# An antibody Fv against a Pseudoalteromonas orphan protein

The target is an orphan protein from Pseudoalteromonas: MLNSYPQLLVIYNELEIAHNQQEQQECLHSVTQSELSDVRVLNKQGDYLNLQGTVYPKLNGEQLAQLVTAYLLNEGQCCLGKIKTLSTAQAFDLLGL

The starting Fv, with each chain numbered sequentially: VH: QVQLVQSGAEVKKPGSSVKVSCKASGGTIKRHAISWVRQAPGQGLEWMGWILPVIGLTNYAQKFQGRVIITADESSNTAYMELNSLKSEDTAVYYCAKRPPNSKNPHPDINSLEFDIWGQGTMVTVSS VL: DIVLTQTPLSLPVSLGDQASISCRSSQSVVNSNGINRLHWYLQKPGQSPKLLIYKASNRASGVPDRFSGSGSGTDFTLKISRVEAEDLGVYFCSQVSDEGTITFGAGTKLELK

Folding the sequences together gives this model.
């Protein structure tokens, strides 16, 4: 579950993409020890976990749309405000994963 | 080497509808915006709208809002443009077009929308 | 509604001339990342348009280096250093708004004197 890649990391309510364990660790480099417990991992199956493997309630489609569109806006894309909800499959597809 | 191949020429009466197809080969349309652009005889280019098939997101030019419906069928790798309530002013060549695939960044890029890949065009003639 | 104004609408030339075509936008076409969403196309009679220049200054694949694009924000120029016969046709600029809407200039016909 935590070793399923590609995966999305939710850090400070923002997305990072990790294609493997090395990239996951690189994304965590700047996270303080007090904040590590707040990191969440989303895999392609829709499992939503912390770094210890604890399972959390799945992100709903609105939460996922907000995270993905914010990520894409930081990449310089436009017009994503019409996207109100995304399935896990749609989110990974839109991100090209 | 993505290619776009459009359906054949059509002759329509005023008040009817036309649906033009745009089939892609050499790559999926799923994460790529497919635009429709028309050109009346002797005139310039006019953008009608685009679709991003992966989520069904459409964006229409205000002039065509309410008359145009752009759709996509991922299983056939085909986009469609339907224009309703046809008038003689709708006589034009209709093109589909898209950006080239981005091999380094797989995200859809609907922000720059340069059209490097064009269909051959479909002549639609509206006459009584 | 971003309006693109191309000048001139008709540009008669002799082969070997330098040519310059202007595209002026009613609003800035620069996004938050500093990218000018302004593109240039050439359409020859009976053909689909062909992309020449994208993002203001980048030549598309296979476009000769006698074509160059410049400008930022609202004022853009396409230059041809030495016009050849295959360059004749109608040139269009296009832009993409922050809302993802697209407009074209009216076109500039490059033709022999």
């Amino acid at each position: 579950m935590l070793n399923s890649y590609p995966q999305l990391l939710v850090i400070y309510n923002e997305l990072e993409i990790a294609h493997n364990q090395q990239e996951q660790q690189e994304c965590l480099h700047s996270v303080t020890q007090s904040e590590l417990s707040d990191v969440r991992v989303l895999n392609k199956q829709g499992d939503y976990l912390n770094l210890q493997g604890t399972v959390y309630p799945k992100l709903n489609g609105e939460q996922l749309a907000q995270l993905v569109t914010a990520y894409l806006l930081n990449e310089g894309q436009c017009c994503l405000g019409k996207i109100k909800t995304l399935s896990t499959a749609q989110a990974f597809d839109l991100l090209g994963l | 080497q993505v290619q776009l191949v459009q359906s054949g020429a059509e002759v329509k009466k005023p008040g009817s509808s036309v649906k033009v197809s745009c089939k892609a080969s050499g790559g999926t349309i799923k994460r790529h915006a497919i635009s429709w652009v028309r050109q009346a005889p002797g005139q310039g280019l006019e953008w009608m709208g685009w679709i991003l098939p992966v989520i069904g997101l459409t964006n229409y030019a205000q002039k065509f809002q309410g008359r145009v419906i752009i759709t996509a069928d991922e299983s056939s790798n085909t986009a469609y443009m339907e224009l309703n309530s046809l008038k003689s002013e709708d006589t034009a060549v209709y093109y589909c077009a898209k950006r080239p695939p981005n091999s380094k960044n797989p995200h859809p890029d609907i922000n720059s929308l340069e059209f490097d890949i064009w269909g051959q065009g479909t002549m639609v003639t509206v006459s009584s | 509604d971003i309006v693109l104004t191309q000048t001139p609408l008709s540009l008669p030339v002799s082969l070997g001339d330098q040519a310059s075509i202007s595209c002026r936008s009613s609003q800035s076409v620069v996004n938050s990342n500093g990218i000018n969403r302004l593109h240039w196309y050439l359409q020859k009679p009976g053909q689909s348009p062909k992309l020449l220049i994208y993002k203001a200054s980048n030549r598309a694949s296979g476009v000769p280096d006698r074509f160059s694009g410049s400008g930022s924000g609202t004022d853009f120029t396409l230059k041809i250093s030495r016009v050849e016969a295959e360059d004749l046709g109608v040139y269009f600029c296009s832009q993409v708004s922050d809302e993802g809407t697209i407009t074209f200039g009216a076109g500039t016909k490059l033709e022999l004197k």

All structures and binding outcomes here are computational estimates, and none has been measured.

## The rim and the CDR-H3 contacts

The first step swaps heavy Arg31 to Asn, light Glu99 to Met and light Gly100 to Met, and the predicted effect on binding is unfavorable. In the starting design, which serves as the baseline, heavy Arg31 rests against target Asp93 and Gly96, while both light residues graze target Cys79. The variant cannot be placed reliably on the target. Losing a positive charge beside an aspartate is one possible cause, but the methionines may also contribute.

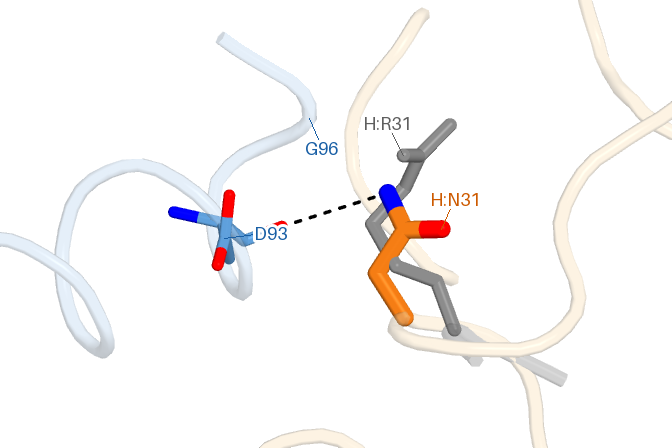
Heavy Arg31 to Asn near target Asp93 and Gly96, with the old side chain gray, the new one orange and target residues blue. Dashes in these pictures mark polar contacts in a single prediction; the description keeps to bonds found in a majority of the models.

With heavy Asp109 to Ser and light Glu99 to Asp, predicted affinity falls. The original residues only brush target Gln77 and Cys79, respectively, and the variant has no dependable pose. Such marginal contacts do not explain the loss.

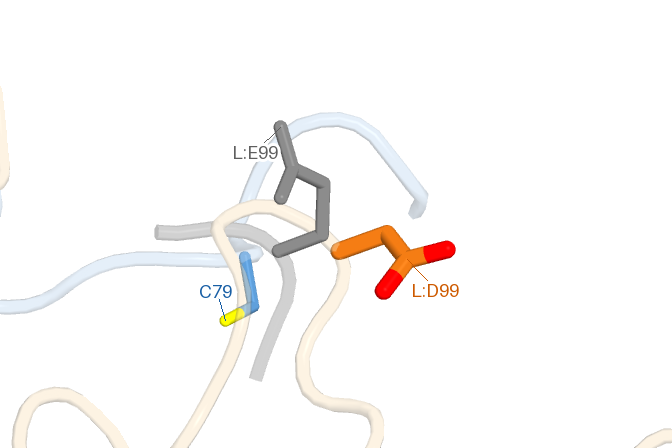
Light Glu99 to Asp beside target Cys79.

Following heavy His107 to Gly, heavy Asn111 to Gly and light Gly100 to Asn, the modelled complex is less stable. Heavy His107 lies against target Tyr71, Leu72 and Leu95 and hydrogen-bonds to the Leu95 backbone. Heavy Asn111 covers target Gly76 and Gln77 and bonds to the Gly76 backbone. The glycines give up these interactions, and heavy Ile110 leaves target Cys78. A new hydrogen bond from light Asn100 to the backbone of target Cys79 apparently cannot compensate for a barer, probably more flexible CDR-H3.

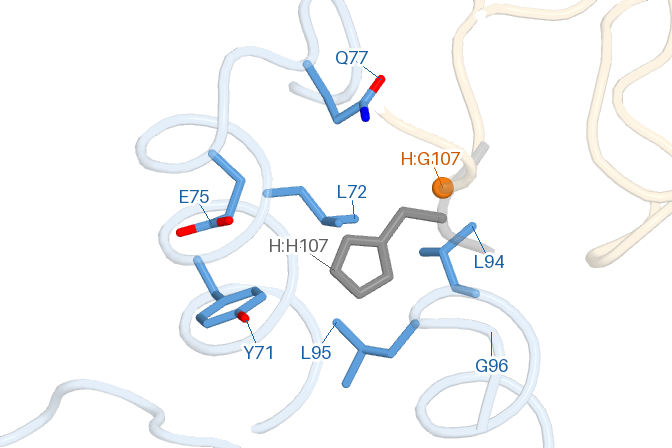
Heavy His107 to Gly among target Tyr71, Leu72, Glu75, Gln77 and Leu95.

Swapping heavy Thr58 to Tyr, heavy Pro106 to Tyr and heavy Asn111 to Gln leaves predicted affinity about as it is, so the baseline stands. Heavy position 58 loses its backbone hydrogen bond to target Lys82, position 106 loosens from target Gly96, and heavy His107 stops packing against target Leu95. Heavy Gln111 still covers target Gly76 and Gln77 and bonds to the latter through its own backbone, which may cushion those losses.

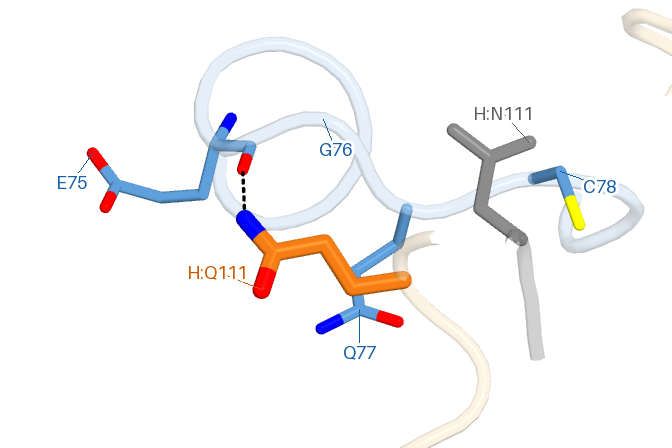
Heavy Asn111 to Gln alongside target Glu75, Gly76, Gln77 and Cys78.

## The light-chain edge

Light Val30 to Leu and light Asp98 to Ser are evaluated together, and the prediction is neutral. Neither residue at light position 30 makes lasting contact, and serine, like aspartate, only skims target Cys79. Heavy Ile110 loses its hold on target Cys78 without evident cost. Neither swap is kept.

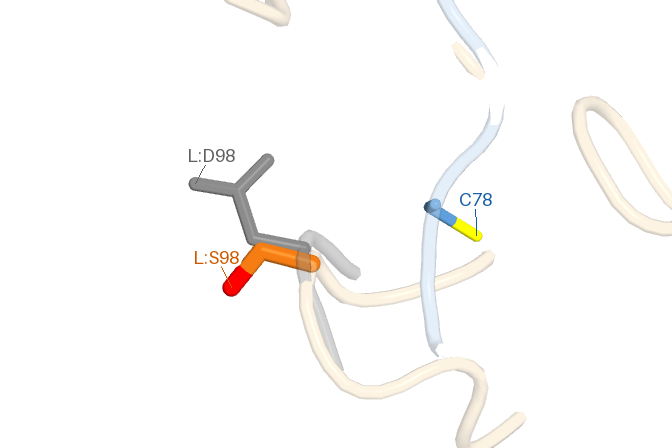
Light Asp98 to Ser near target Cys78.

With light Asn33 to Asp and light Gly100 to Thr, computed affinity drops. Light Asn33 sits at the fringe of target Asn74, Glu75 and Gly76, and light Gly100 at the fringe of target Cys78 and Cys79. No trustworthy pose emerges. The new carboxylate may repel target Glu75, or CDR-L3 may need the backbone freedom of glycine.

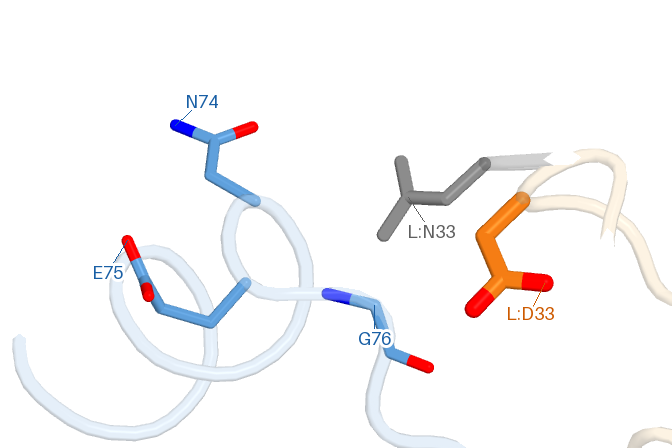
Light Asn33 to Asp, overlaid on the baseline pose, with target Asn74, Glu75 and Gly76.

## The heavy loops around target Asp93 and Leu94

After heavy Val54 to Arg, heavy Ile110 to Tyr and light Asn31 to Met, the complex is predicted to be far less stable. In the baseline, heavy Val54 sits against target Asp93, heavy Ile110 meets target Cys78, and light Asn31 just reaches target Gly76. The variant finds no convincing placement. Both heavy swaps add bulk where the surfaces already meet, so crowding is a plausible cause.

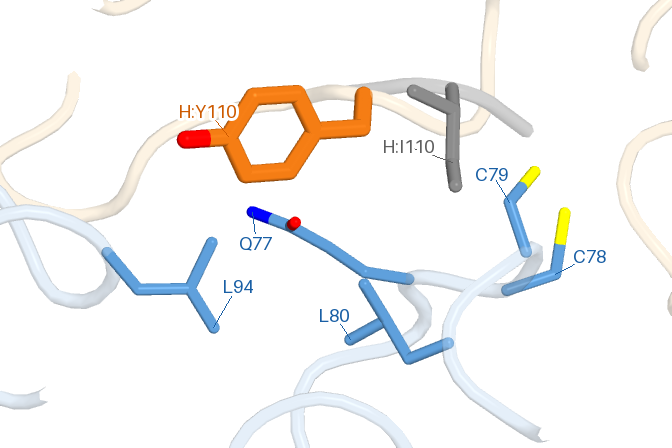
Heavy Ile110 to Tyr with target Gln77, Cys78, Cys79, Leu80 and Leu94.

Combining heavy Val54 to Arg with heavy Asn59 to Gln and heavy Asp109 to Asn greatly weakens predicted affinity. Heavy Asn59 and Asp109 have only glancing contact with target Lys82 and Gln77, respectively, and the new pose is again uncertain. Arginine might seem a natural partner for target Asp93, but a salt bridge needs suitable geometry. Its presence in both of these large losses suggests, without proving, that compact valine fits better.

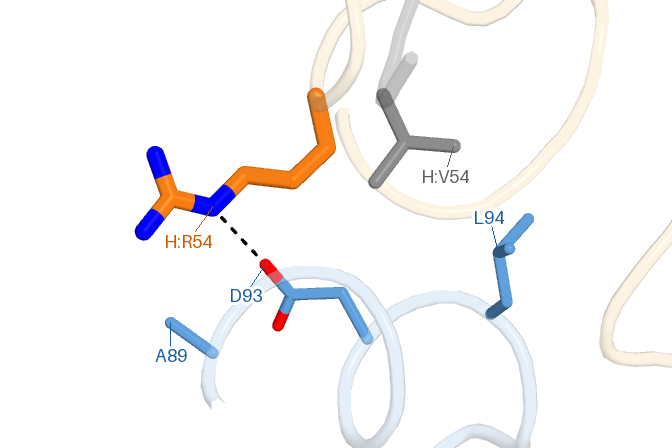
Heavy Val54 to Arg facing target Ala89, Asp93 and Leu94.

For heavy Leu57 to Thr with heavy Pro108 to Thr, the computed verdict is unfavorable. Heavy Leu57 lies along target Lys82, while heavy Pro108 touches target Leu94 and hydrogen-bonds through its backbone to target Gln77. The variant's contacts cannot be assigned. Threonine may be too polar for either spot, since leucine and the hydrocarbon stem of lysine both suit nonpolar neighbors.

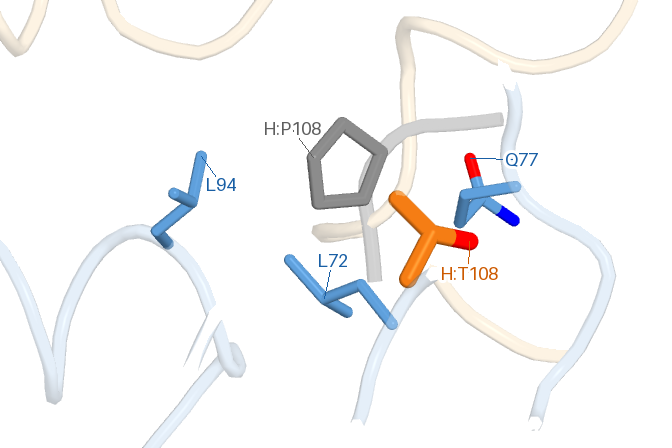
Heavy Pro108 to Thr among target Leu72, Gln77 and Leu94.

With heavy Arg31 to Tyr, heavy Leu52 to Phe and light Gly100 to Asn, expected affinity falls steeply. The swaps remove the arginine beside target Asp93, enlarge a leucine that grazes target Leu94 and add a side chain near target Cys78 and Cys79. The aromatic rings may fit poorly against the target helix, though without a reliable pose this remains conjecture.

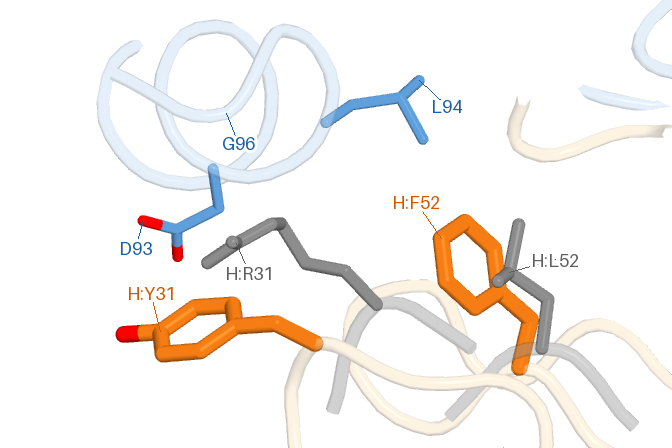
Heavy Arg31 to Tyr and heavy Leu52 to Phe near target Asp93, Leu94 and Gly96.

Following heavy Arg31 to Gln and heavy Ile55 to Ser, the modelled complex is much less stable. Heavy Ile55 normally nestles against target Ile83 and Gln90, and a small, polar serine probably cannot replace that surface. The variant has no well-defined placement. Every replacement of heavy Arg31 so far accompanies a loss, although none is tested alone.

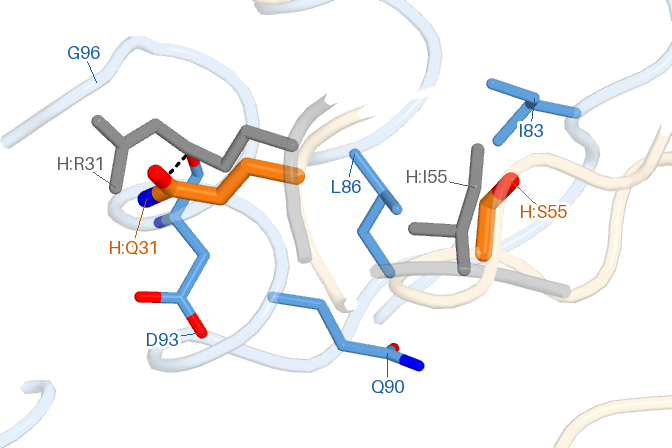
Heavy Ile55 to Ser and heavy Arg31 to Gln with target Ile83, Leu86, Gln90, Asp93 and Gly96.

## CDR-H3 and the light chain around the target's cysteine loop

Changing heavy Ile110 to Leu and light Glu99 to Trp leaves computed affinity roughly where it was. The leucine trades isoleucine's packing against target Cys78 for a hydrogen bond from its backbone to target Gln77. Tryptophan, for all its size, only brushes target Cys79, as glutamate does. Both swaps seem tolerated, but the starting design remains the baseline.

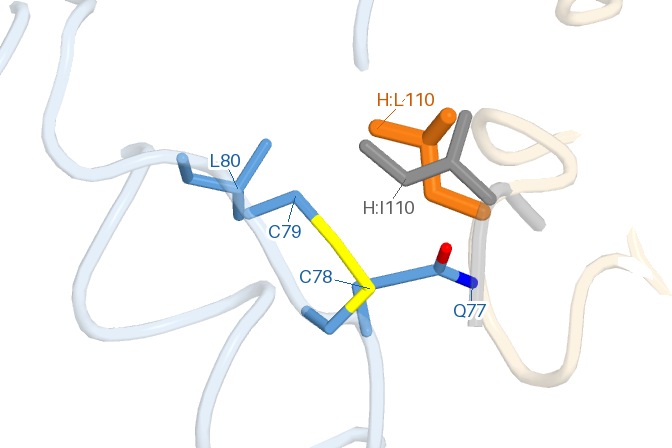
Heavy Ile110 to Leu beside target Gln77, Cys78, Cys79 and Leu80.

The next step tests heavy Leu52 to Tyr, heavy Pro108 to Met and light Asn33 to Arg, and the prediction is strongly unfavorable. Heavy Leu52 and Pro108 both border target Leu94, and light Asn33 lies near target Glu75. All the replacements are larger and may overfill the interface, but the pose is too uncertain to locate a clash.

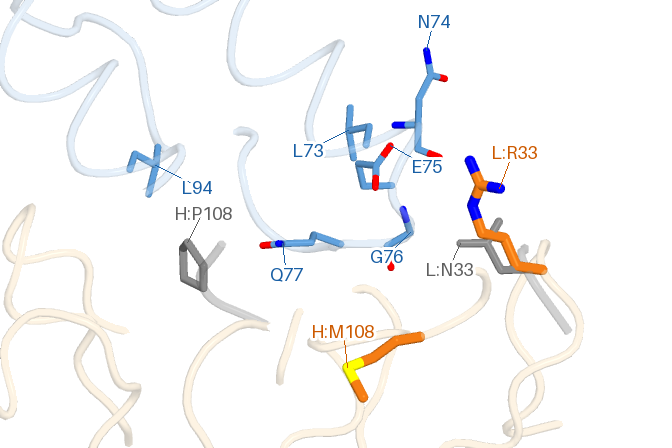
Heavy Pro108 to Met and light Asn33 to Arg, overlaid on the baseline pose, with target Leu73 through Gln77 and Leu94.

With heavy Lys104 to Asn, heavy Pro108 to Val and light Arg37 to Tyr, predicted affinity rises sharply, and this variant becomes the baseline. Heavy Val108 keeps proline's contacts with target Gln77 and Leu94 and adds a backbone-to-backbone hydrogen bond with Leu94. Valine has the amide hydrogen that proline lacks while remaining compact and nonpolar, which may explain the fit. Light Tyr37 reaches target Cys78, where arginine had no lasting contact, and heavy position 104 stays out of steady contact.

Elsewhere, heavy Asn59 settles against target Lys82, light Val96 meets target Cys79, and the backbone of light Asp98 pairs with that of target Leu80. The salt bridge from heavy Lys30 to target Asp93 is lost, as is the packing of heavy Ile110 against target Cys78. The gain belongs to the swaps as a group.

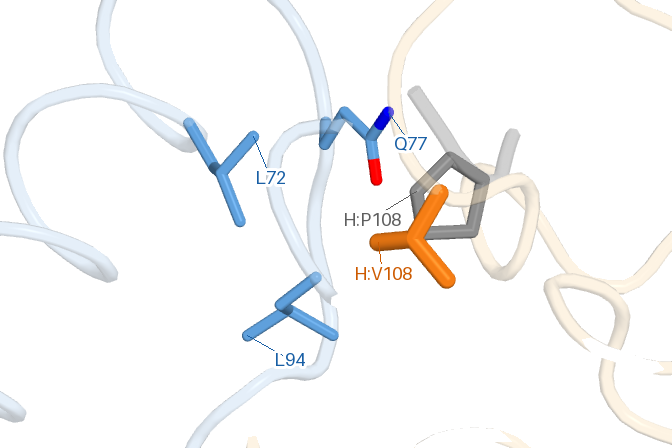
Heavy Pro108 to Val among target Leu72, Gln77 and Leu94.

Following heavy Val108 to Pro, heavy Ser112 to Asp and light Tyr37 to Arg, the modelled complex is far less stable than the new baseline. Proline still touches target Leu94 but loses the backbone bond to it. Light Val96 releases target Cys79, and light Asp98 loses its backbone pairing with target Leu80 and Gly81. Light Arg37 does pack against target Cys78 here, so that contact alone seems insufficient. The result supports the valine and tyrosine, although heavy Asp112, which adds a charge and loses serine's faint contact with target Cys78, may share the blame.

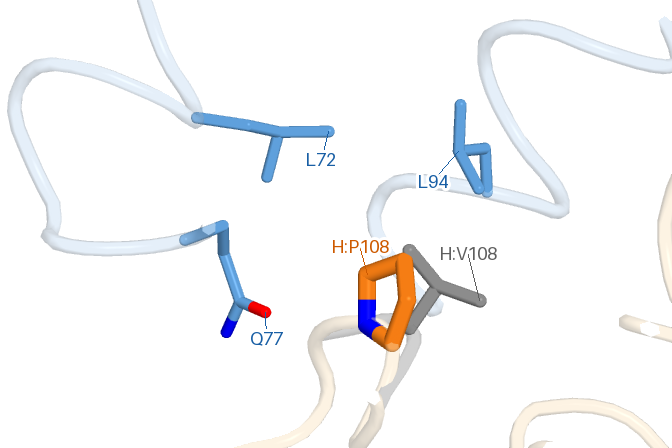
Heavy Val108 to Pro with target Leu72, Gln77 and Leu94.

Swapping heavy Leu52 to Pro, heavy Val108 to Thr and light Asp98 to Glu severely weakens expected affinity. Threonine resembles valine in shape, yet it loses target Leu94 and only grazes target Gln77, again suggesting that a hydroxyl is unwelcome here. Heavy Pro52 makes no lasting contact and could distort CDR-H2. Light Glu98 preserves the pairing with target Leu80 and Gly81, as befits a backbone interaction. At target Cys79, heavy Leu113 gains contact and light Val96 loses it.

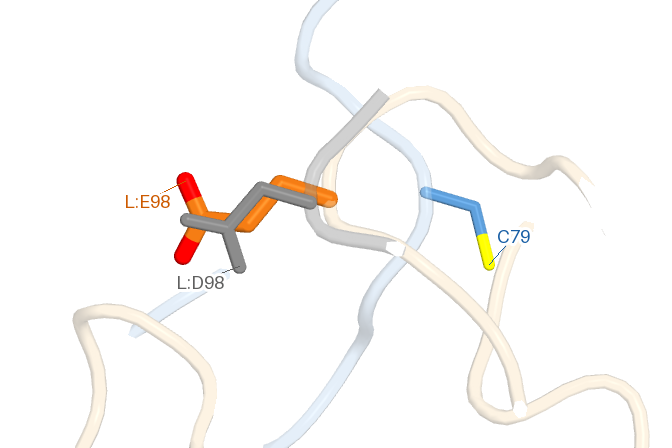
Light Asp98 to Glu near target Cys79.

## The flanks of the cysteine loop

Heavy Ile55 to Leu and light Val96 to Trp are assessed together, and the computed effect is unfavorable. Leucine keeps target Ile83, Leu86 and Gln90 but misses Leu94, while tryptophan spreads from target Cys79 onto Cys78. Heavy Lys30 regains its salt bridge, heavy Asn105 bonds to target Glu75, and heavy Leu113 meets target Cys79. However, heavy His107 loses its packing and hydrogen bond with target Leu95. The hold on target Leu94 and Leu95 appears to matter more than these additions.

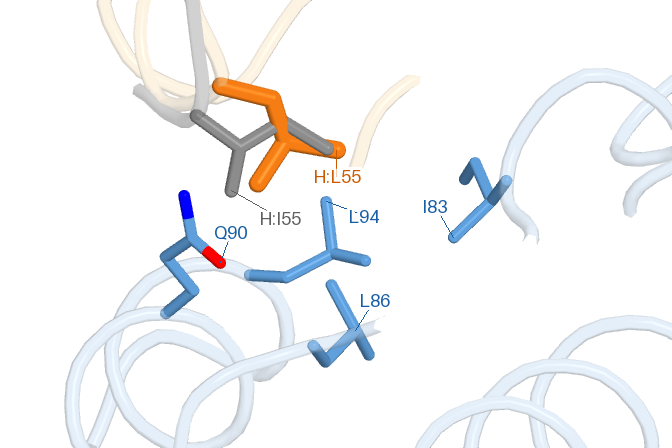
Heavy Ile55 to Leu among target Ile83, Leu86, Gln90 and Leu94.

With heavy Asn105 to Tyr and light Glu99 to Asp, predicted affinity rises greatly, and both swaps are kept. Asparagine only skims target Glu75 and Gln77, whereas the longer tyrosine hydrogen-bonds to the first and lies against the second. Light Asp99 fits against target Gly81, which glutamate merely grazes. Heavy His107 gains contact with target Glu75 and light Tyr37 with target Cys79, while heavy Arg31 loses a hydrogen bond to the backbone of target Asp93. The same light swap accompanies a loss in the second step, so the tyrosine is a tempting explanation, but the baselines differ and neither swap is isolated.

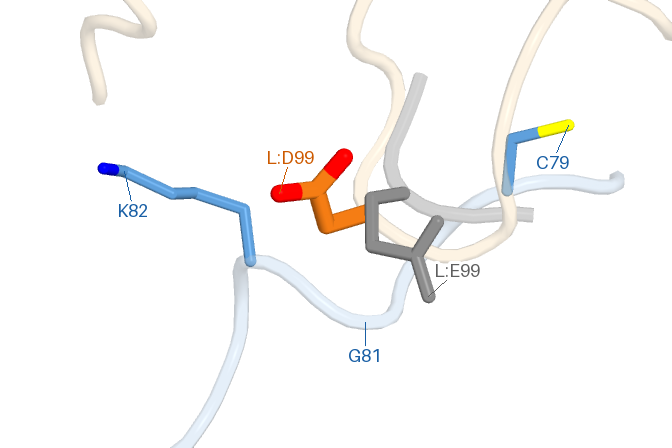
Light Glu99 to Asp with target Cys79, Gly81 and Lys82.

## The interface as a whole

The best design carries heavy Lys104 to Asn, Asn105 to Tyr and Pro108 to Val, together with light Arg37 to Tyr and Glu99 to Asp. It is predicted to bind far better than the starting Fv, and its interface is modelled with confidence.

Its sequence is: VH: QVQLVQSGAEVKKPGSSVKVSCKASGGTIKRHAISWVRQAPGQGLEWMGWILPVIGLTNYAQKFQGRVIITADESSNTAYMELNSLKSEDTAVYYCAKRPPNSNYPHVDINSLEFDIWGQGTMVTVSS VL: DIVLTQTPLSLPVSLGDQASISCRSSQSVVNSNGINYLHWYLQKPGQSPKLLIYKASNRASGVPDRFSGSGSGTDFTLKISRVEAEDLGVYFCSQVSDDGTITFGAGTKLELK

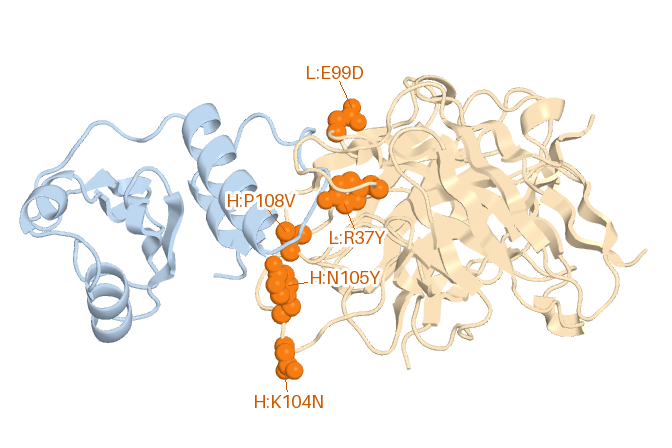
The whole final complex, with the target pale blue, the binder pale orange and side chains that differ from the start as orange spheres.

The predictions favor a binder whose CDR-H3 bridges the target's helical patches at Tyr71 to Glu75 and Leu94 to Leu95. That means histidine at heavy 107 for packing and hydrogen bonding, a compact nonpolar residue with a free backbone amide at heavy 108, and tyrosine at heavy 105 to reach target Glu75 and Gln77. Alongside, nonpolar heavy Trp50, Val54, Ile55 and Leu57 cover target Lys82, Ile83, Gln90, Asp93 and Leu94.

Along the target loop from Gln77 to Gly81, the models favor backbone hydrogen bonds from heavy Ile110, heavy Asn111 and light Asp98. Aromatic light Tyr37 and compact light Val96 cover the target cysteines, and short light Asp99 meets target Gly81.

Since the swaps always come in groups, the cautions are inferences. The predictions disfavor stripping the side chains from heavy 107 and 111, placing threonine or methionine at heavy 108 or restoring its proline, and putting arginine at heavy 54 or small polar residues at heavy 55 and 57. They also lean against replacing heavy Arg31, heavy Leu52, light Asn33 or light Gly100, and against adding contacts at the expense of the hold on target Leu94 and Leu95.